# Mutating a nanobody against a bacterial DUF1330 protein

The target was a bacterial DUF1330 domain-containing protein. Its binding site spanned helices and strands, with both hydrophobic and charged side chains on offer.

Target sequence: MATPSTENGLTLTVMLWAVPGLEQELSAYEDAVLALLPRYGGRVAERVRRREPDEEHPLEVQVIDLPDTDALEGFLVDPERTSMSSVRDRCVARTQMFEVVRPVPGGPGPSR

Starting nanobody (VHH): EVQLVESGGGLVQAGGSLRLSCVASGISISSDFLAWYRQPPGNERDWVATIFYDYTKYADSVKGRFTVSRDNAKNTLYLQMNSLEPEDTATYYCWDKTAKIWGQGTLVTVSS

All structures were computer models, and the effects on binding were predicted from those modelled interfaces rather than measured. Numbering runs sequentially along each chain, with no antibody scheme.

Initially, the nanobody's CDR2 lay along the target strand from Thr95 to Met97 and reached target Leu10, Leu12, Leu72 and Leu76. CDR1 and CDR3 met helical residues. Each mutant was built on the best design so far, called the template, and compared with it.

## K57T + K97H

Binder Lys57 hydrogen-bonded to target Thr69, and binder Lys97 formed a salt bridge with target Glu73. Replacing both gave a poorer predicted binder, which could not be placed reliably on the target. Histidine is mostly neutral and probably could not sustain the salt bridge, although either mutation could have been responsible.

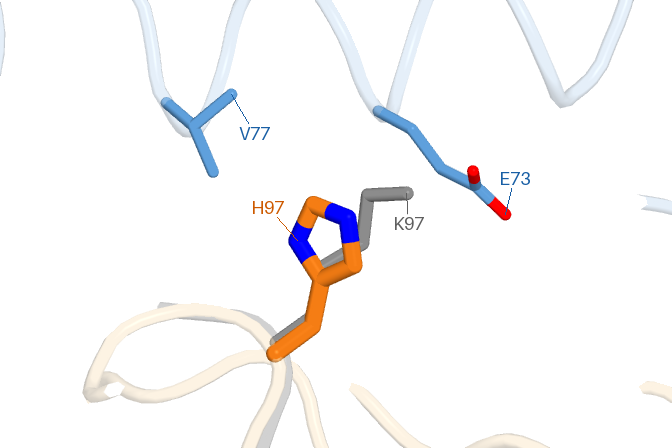
K97H beside target Glu73 and Val77, with the old side chain in gray, the new one in orange and target residues in blue. Throughout, dashed lines are the polar contacts of just the one model drawn; only those that persist from model to model count as bonds in the text.

## D54S

Binder Asp54 rested against target Gln96 and shared a backbone hydrogen bond with target Met97. Serine was expected to hurt, and the binding geometry became uncertain. Since serine has the same backbone groups, the aspartate side chain seemed to matter.

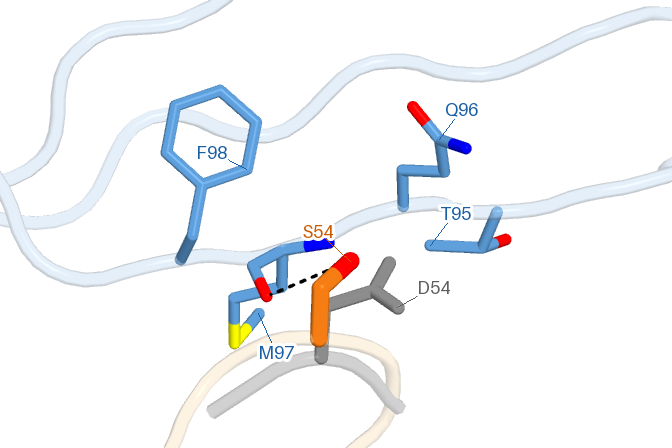
D54S alongside target Thr95, Gln96, Met97 and Phe98.

## Y53Q + Y55V

Binder Tyr53 touched target Thr95 and Met97. Binder Tyr55 sat among target Leu10, Leu12 and Leu72, hydrogen-bonding to target Thr69 and, backbone to backbone, Met97. This mutant was a far poorer predicted binder, without a dependable model of the complex. Removing both rings probably left too little to cover the hydrophobic patch.

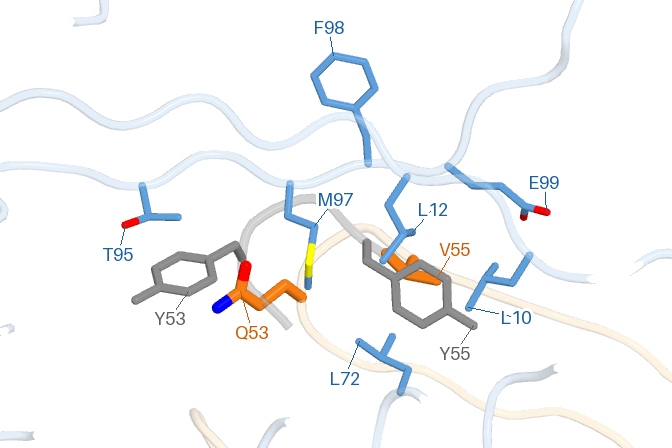
Y53Q + Y55V with target Leu10, Leu12, Leu72, Thr95 and Met97.

## S31N + K57R

Binder Ser31 hydrogen-bonded to target Arg88, as binder Lys57 did to target Thr69. Together these mutations were expected to help, and the mutant became the template.

The new Asn31 leaned on target Arg88 and hydrogen-bonded to the adjacent Asp89. Binder Arg57 kept the bond to target Thr69 and added a salt bridge to target Glu99. Longer reach toward acidic groups may have helped at either position.

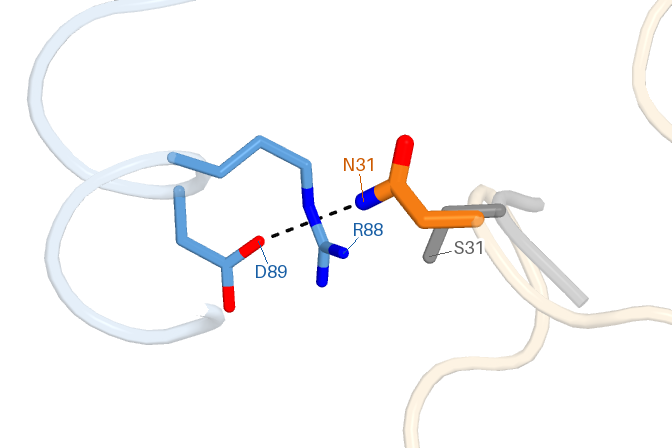
S31N next to target Arg88 and Asp89.

## N31E

Binder Asn31, in contact with target Arg88 and Asp89, was changed to glutamate. The result was a poorer predicted binder. Its contacts were unresolved, but replacing a hydrogen-bond donor with a negative charge near target Asp89 plausibly caused repulsion.

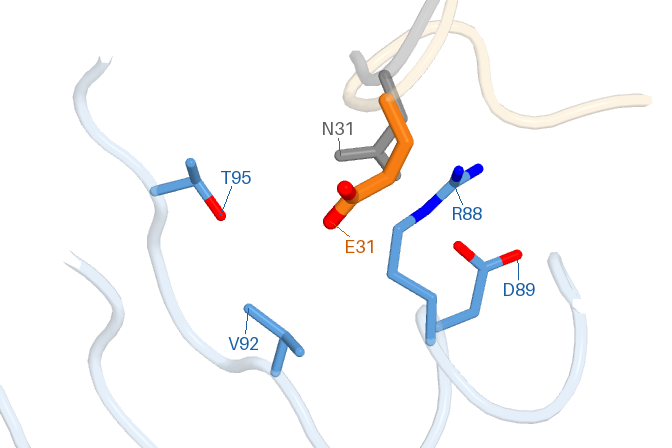
N31E with target Arg88, Asp89, Val92 and Thr95.

## D54A

In this template, binder Asp54 paired its backbone with that of target Met97. Alanine was expected to hurt badly, and no trustworthy placement emerged. A backbone contact alone did not explain this; the aspartate may also have supported the shape of CDR2.

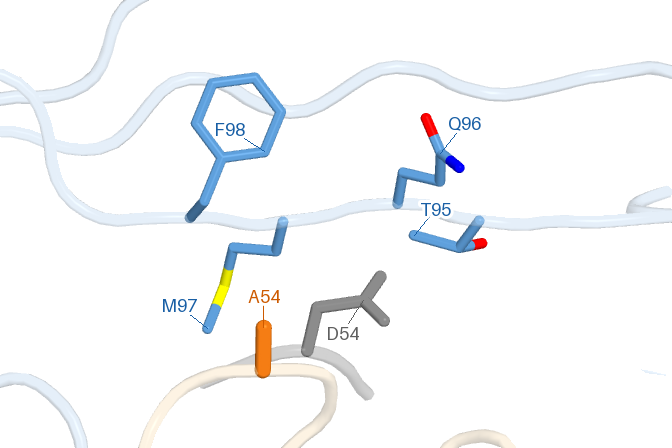
D54A beside the target strand from Thr95 to Phe98.

## F52Y + R57Y

Binder Phe52 lay against target Leu76 and Met97, while binder Arg57 made polar contacts with target Thr69 and Glu99. With tyrosine at both positions, the nanobody was a much poorer predicted binder of uncertain orientation. A hydroxyl in hydrophobic surroundings could have been costly, as could losing the charge facing target Glu99.

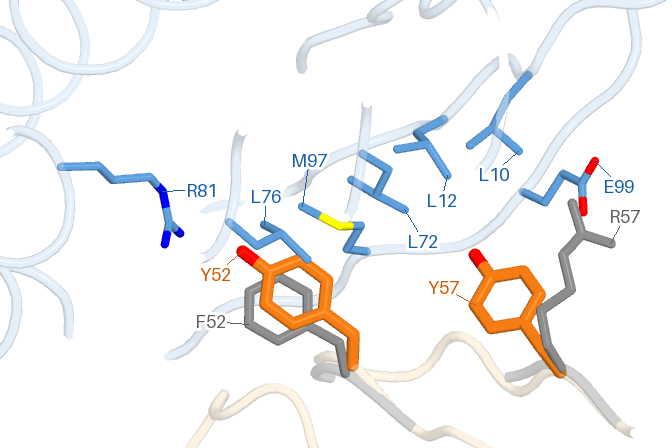
F52Y + R57Y laid onto the template's pose, with target Leu72, Leu76, Arg81, Met97 and Glu99.

## S30K + Y53L

Binder Ser30 had no consistent contact with the target, and binder Tyr53 covered target Thr95 and Met97. This pair produced a better predicted binder and was carried forward.

The new Lys30 formed a salt bridge with target Asp89, while binder Leu53 touched only target Thr95. Binder Phe33 gained contact with target Val77, and binder Tyr55 reached and hydrogen-bonded to target Glu99. Meanwhile, binder Asn31 left target Arg88, and binder Asp54 and Tyr55 lost their backbone pairing with target Met97. The added charge pair was a plausible source of the gain, but neither mutation was tested alone.

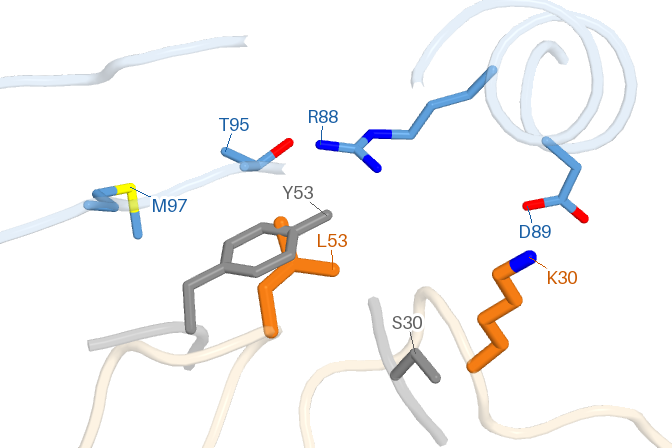
S30K + Y53L with target Arg88, Asp89, Thr95 and Met97.

## F33R + F52Y

Binder Phe33 contacted target Glu73, Leu76 and Val77, and binder Phe52 met target Leu76, Arg81 and Met97. These mutations were expected to hurt severely, and the complex could not be modelled with confidence. Both added polarity around target Leu76, which may have outweighed any attraction between arginine and target Glu73.

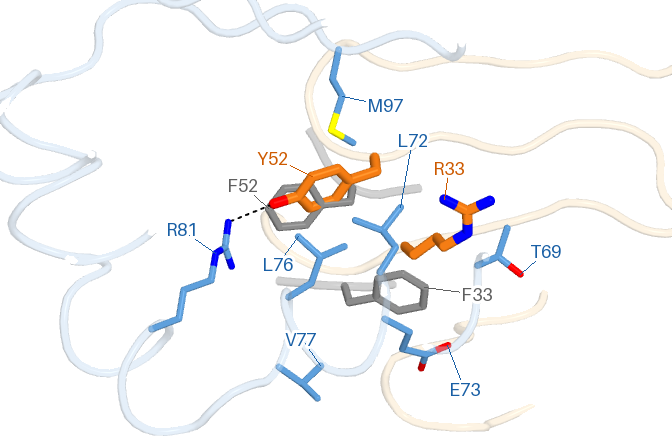
F33R + F52Y among target Glu73, Leu76, Val77, Arg81 and Met97.

## F33L

Binder Phe33, still against target Glu73, Leu76 and Val77, was changed to leucine. The mutation was expected to help and joined the template. Binder Leu33 retained target Glu73 and Val77 but no longer reached Leu76. The contacts offered no obvious reason for the gain, though a smaller hydrophobic side chain may have fitted the helix more comfortably.

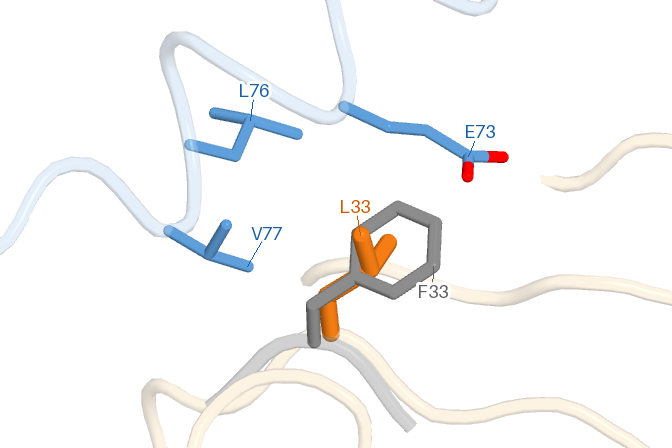
F33L facing target Glu73, Leu76 and Val77.

## K97Q

Binder Lys97 formed a salt bridge with target Glu73 and touched target Val77. Glutamine here made a far poorer predicted binder. It only grazed those residues, and binder Lys30 lost its bridge to target Asp89, although binder Tyr55 regained backbone pairing with target Met97. As with the earlier histidine mutant, losing the positive charge was the likely problem.

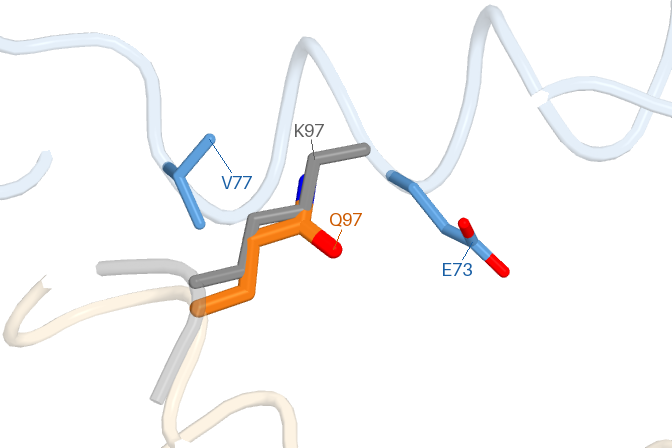
K97Q near target Glu73 and Val77.

## L33F + Y55F

Binder Leu33 touched target Glu73 and Val77, while binder Tyr55 nestled against target Leu12, Leu72 and Met97. Phenylalanine at both positions was expected to hurt considerably.

The restored Phe33 met target Glu73 and Leu76. Binder Phe55 added target Leu10, Thr69 and backbone pairing with Met97, while binder Leu53 reached target Met97 and binder Arg57 bridged to target Glu99. However, binder Lys30 and Asn31 lost their bonds to target Asp89, and binder Asp54 left target Gln96. The gains apparently did not compensate. Because L33F undid a favorable mutation, the missing hydroxyl could not be singled out.

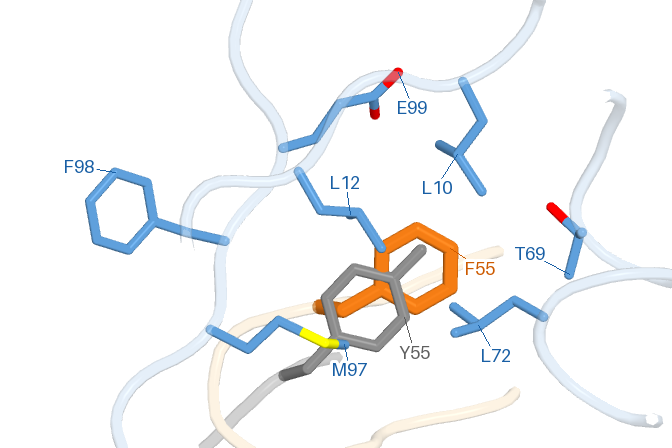
Y55F with target Leu10, Leu12, Thr69, Leu72 and Met97.

## D54G

Binder Asp54 now touched target Gln96 and hydrogen-bonded to the backbone of target Met97. The glycine mutant was a much poorer predicted binder. Its Gly54 merely brushed target Met97, suggesting that the missing side chain, and perhaps added flexibility, loosened the hold on the strand.

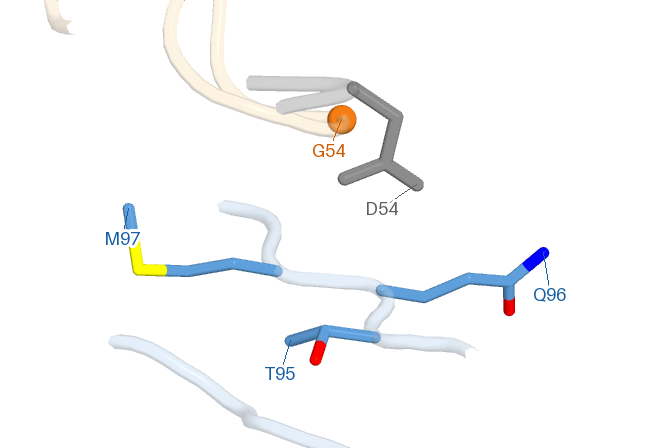
D54G beside target Thr95, Gln96 and Met97.

## D54E + R57H

Binder Asp54 engaged target Gln96 and the Met97 backbone, and binder Arg57 now simply rested on target Thr69. The double mutation was expected to hurt.

Both replacements preserved those contacts. Elsewhere, binder Asn31 touched target Arg88, and binder Thr50 and Tyr55 gained hydrogen bonds to target Glu73 and Thr69, respectively. But binder Lys30 and Asn31 lost their bonds to target Asp89, and binder Lys97 left target Val77. Either replacement may have shifted how the nanobody sat.

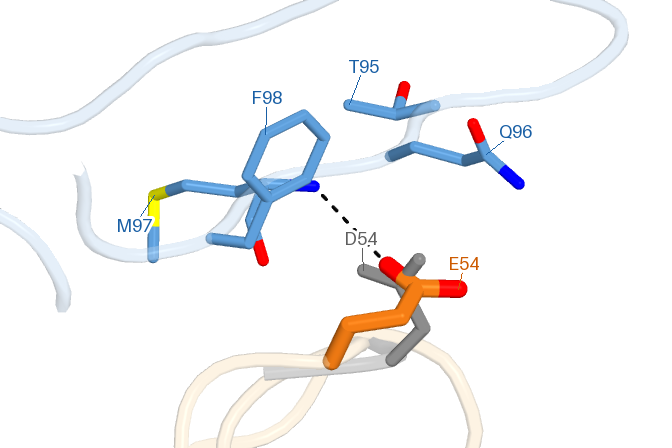
D54E with target Thr95, Gln96, Met97 and Phe98.

## Y55K

The ring of binder Tyr55 lay against target Leu12, Leu72 and Met97. Swapping it for lysine gave a far poorer predicted binder.

The lysine touched target Thr69, Leu72 and Met97 and bridged to Glu99, but missed Leu12. Binder Asp54 lost its strand contacts and binder Lys30 its salt bridge, while binder Asn31 and Leu53 picked up target Arg88 and Met97, respectively. A flexible, charged chain probably filled this hydrophobic patch less well than a ring.

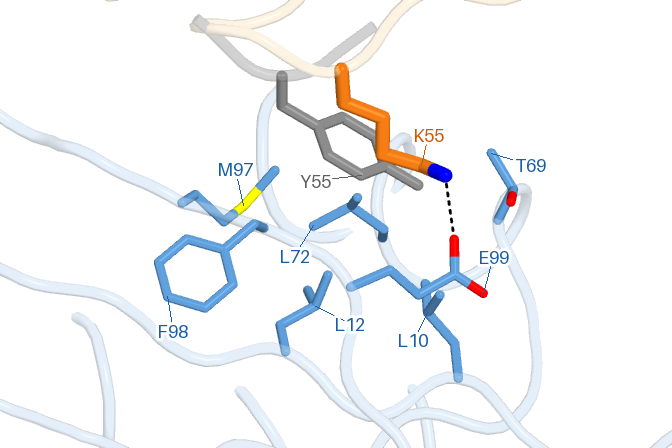
Y55K among target Leu12, Thr69, Leu72, Met97 and Glu99.

## K30F + D54I

Binder Lys30 paired with target Asp89, and binder Asp54 held target Gln96 and the Met97 backbone. These hydrophobic replacements were expected to hurt greatly, leaving no reliable picture of the interface. Neither new side chain could form its predecessor's polar bond, so both may have contributed.

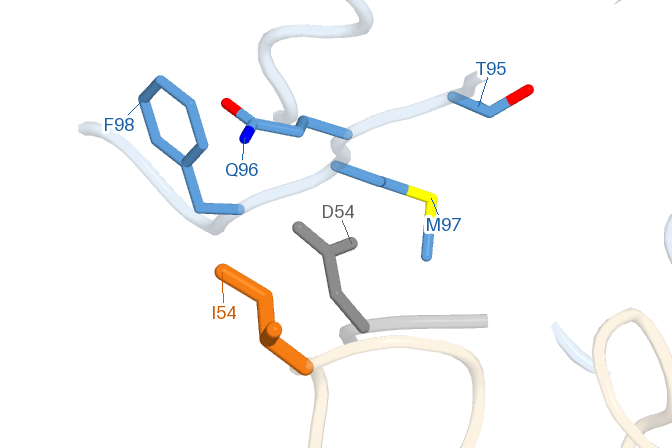
D54I along the target strand from Thr95 to Phe98.

## F52M + R57T

Binder Phe52 contacted target Leu76 and Met97, and binder Arg57 touched target Thr69. This mutant was a much poorer predicted binder.

Its Met52 kept the same neighbors, but its Thr57 made no lasting contact. Binder Tyr55 gained target Leu10 and hydrogen bonds to target Thr69 and Met97, whereas binder Lys30 and Asp54 lost their bonds to target Asp89 and Met97, respectively. The cost may have come from losing the rigid ring, the arginine's reach, or both.

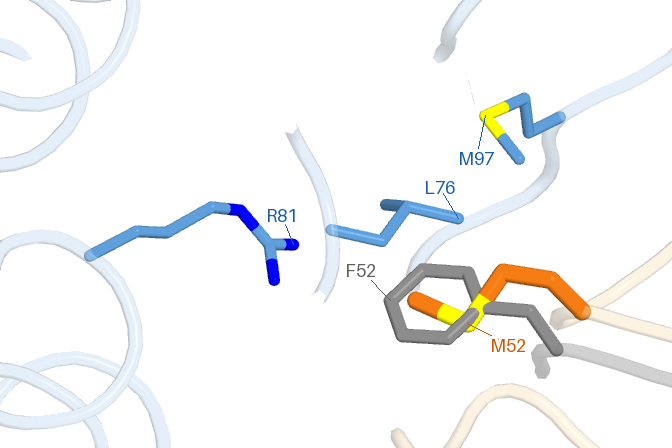
F52M with target Leu76, Arg81 and Met97.

## S30K + N31 and the combined design

The best design carried S30K + S31N + F33L + Y53L + K57R. It was a far better predicted binder than the starting nanobody, with a confidently modelled interface.

Final sequence: EVQLVESGGGLVQAGGSLRLSCVASGISIKNDLLAWYRQPPGNERDWVATIFLDYTRYADSVKGRFTVSRDNAKNTLYLQMNSLEPEDTATYYCWDKTAKIWGQGTLVTVSS

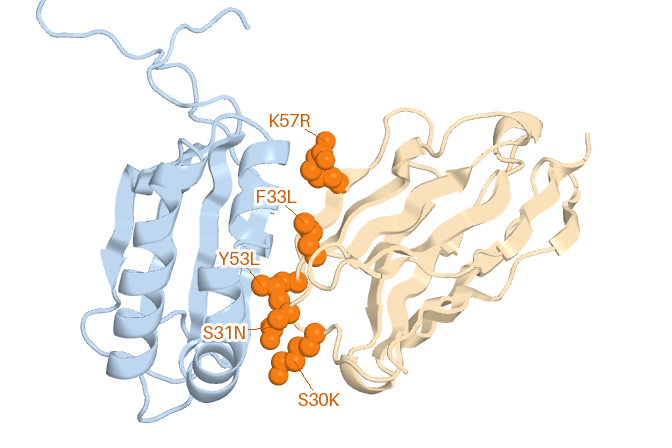
The whole final complex, with the target in pale blue, the binder in pale orange and side chains that differ from the start as orange spheres.

## What this target wants from a binder

The predictions favored a hydrophobic center flanked by positive charges. Binder Phe52 and Tyr55 covered target Leu12, Leu72, Leu76 and Met97, with binder Leu53 on target Thr95. At binder position 33, beside target Val77, leucine was preferred to phenylalanine.

Around that center, the models favored binder Lys97 opposite target Glu73, and binder Lys30 with a neutral hydrogen-bond donor, Asn31, opposite target Asp89. Along the strand, binder Asp54 beat serine, alanine and glycine directly, and double mutants carrying glutamate or isoleucine there also fell behind. Binder Arg57 suited the area by target Thr69, though the evidence for binder positions 30, 52, 53 and 57 came only from paired mutations.

The predictions argued against an acid at binder position 31, a neutral residue at 97, replacing Asp54, or giving up the ring at 55. They also cautioned against trading away the salt bridge to target Asp89, which vanished in several poorer mutants even as they gained contacts elsewhere.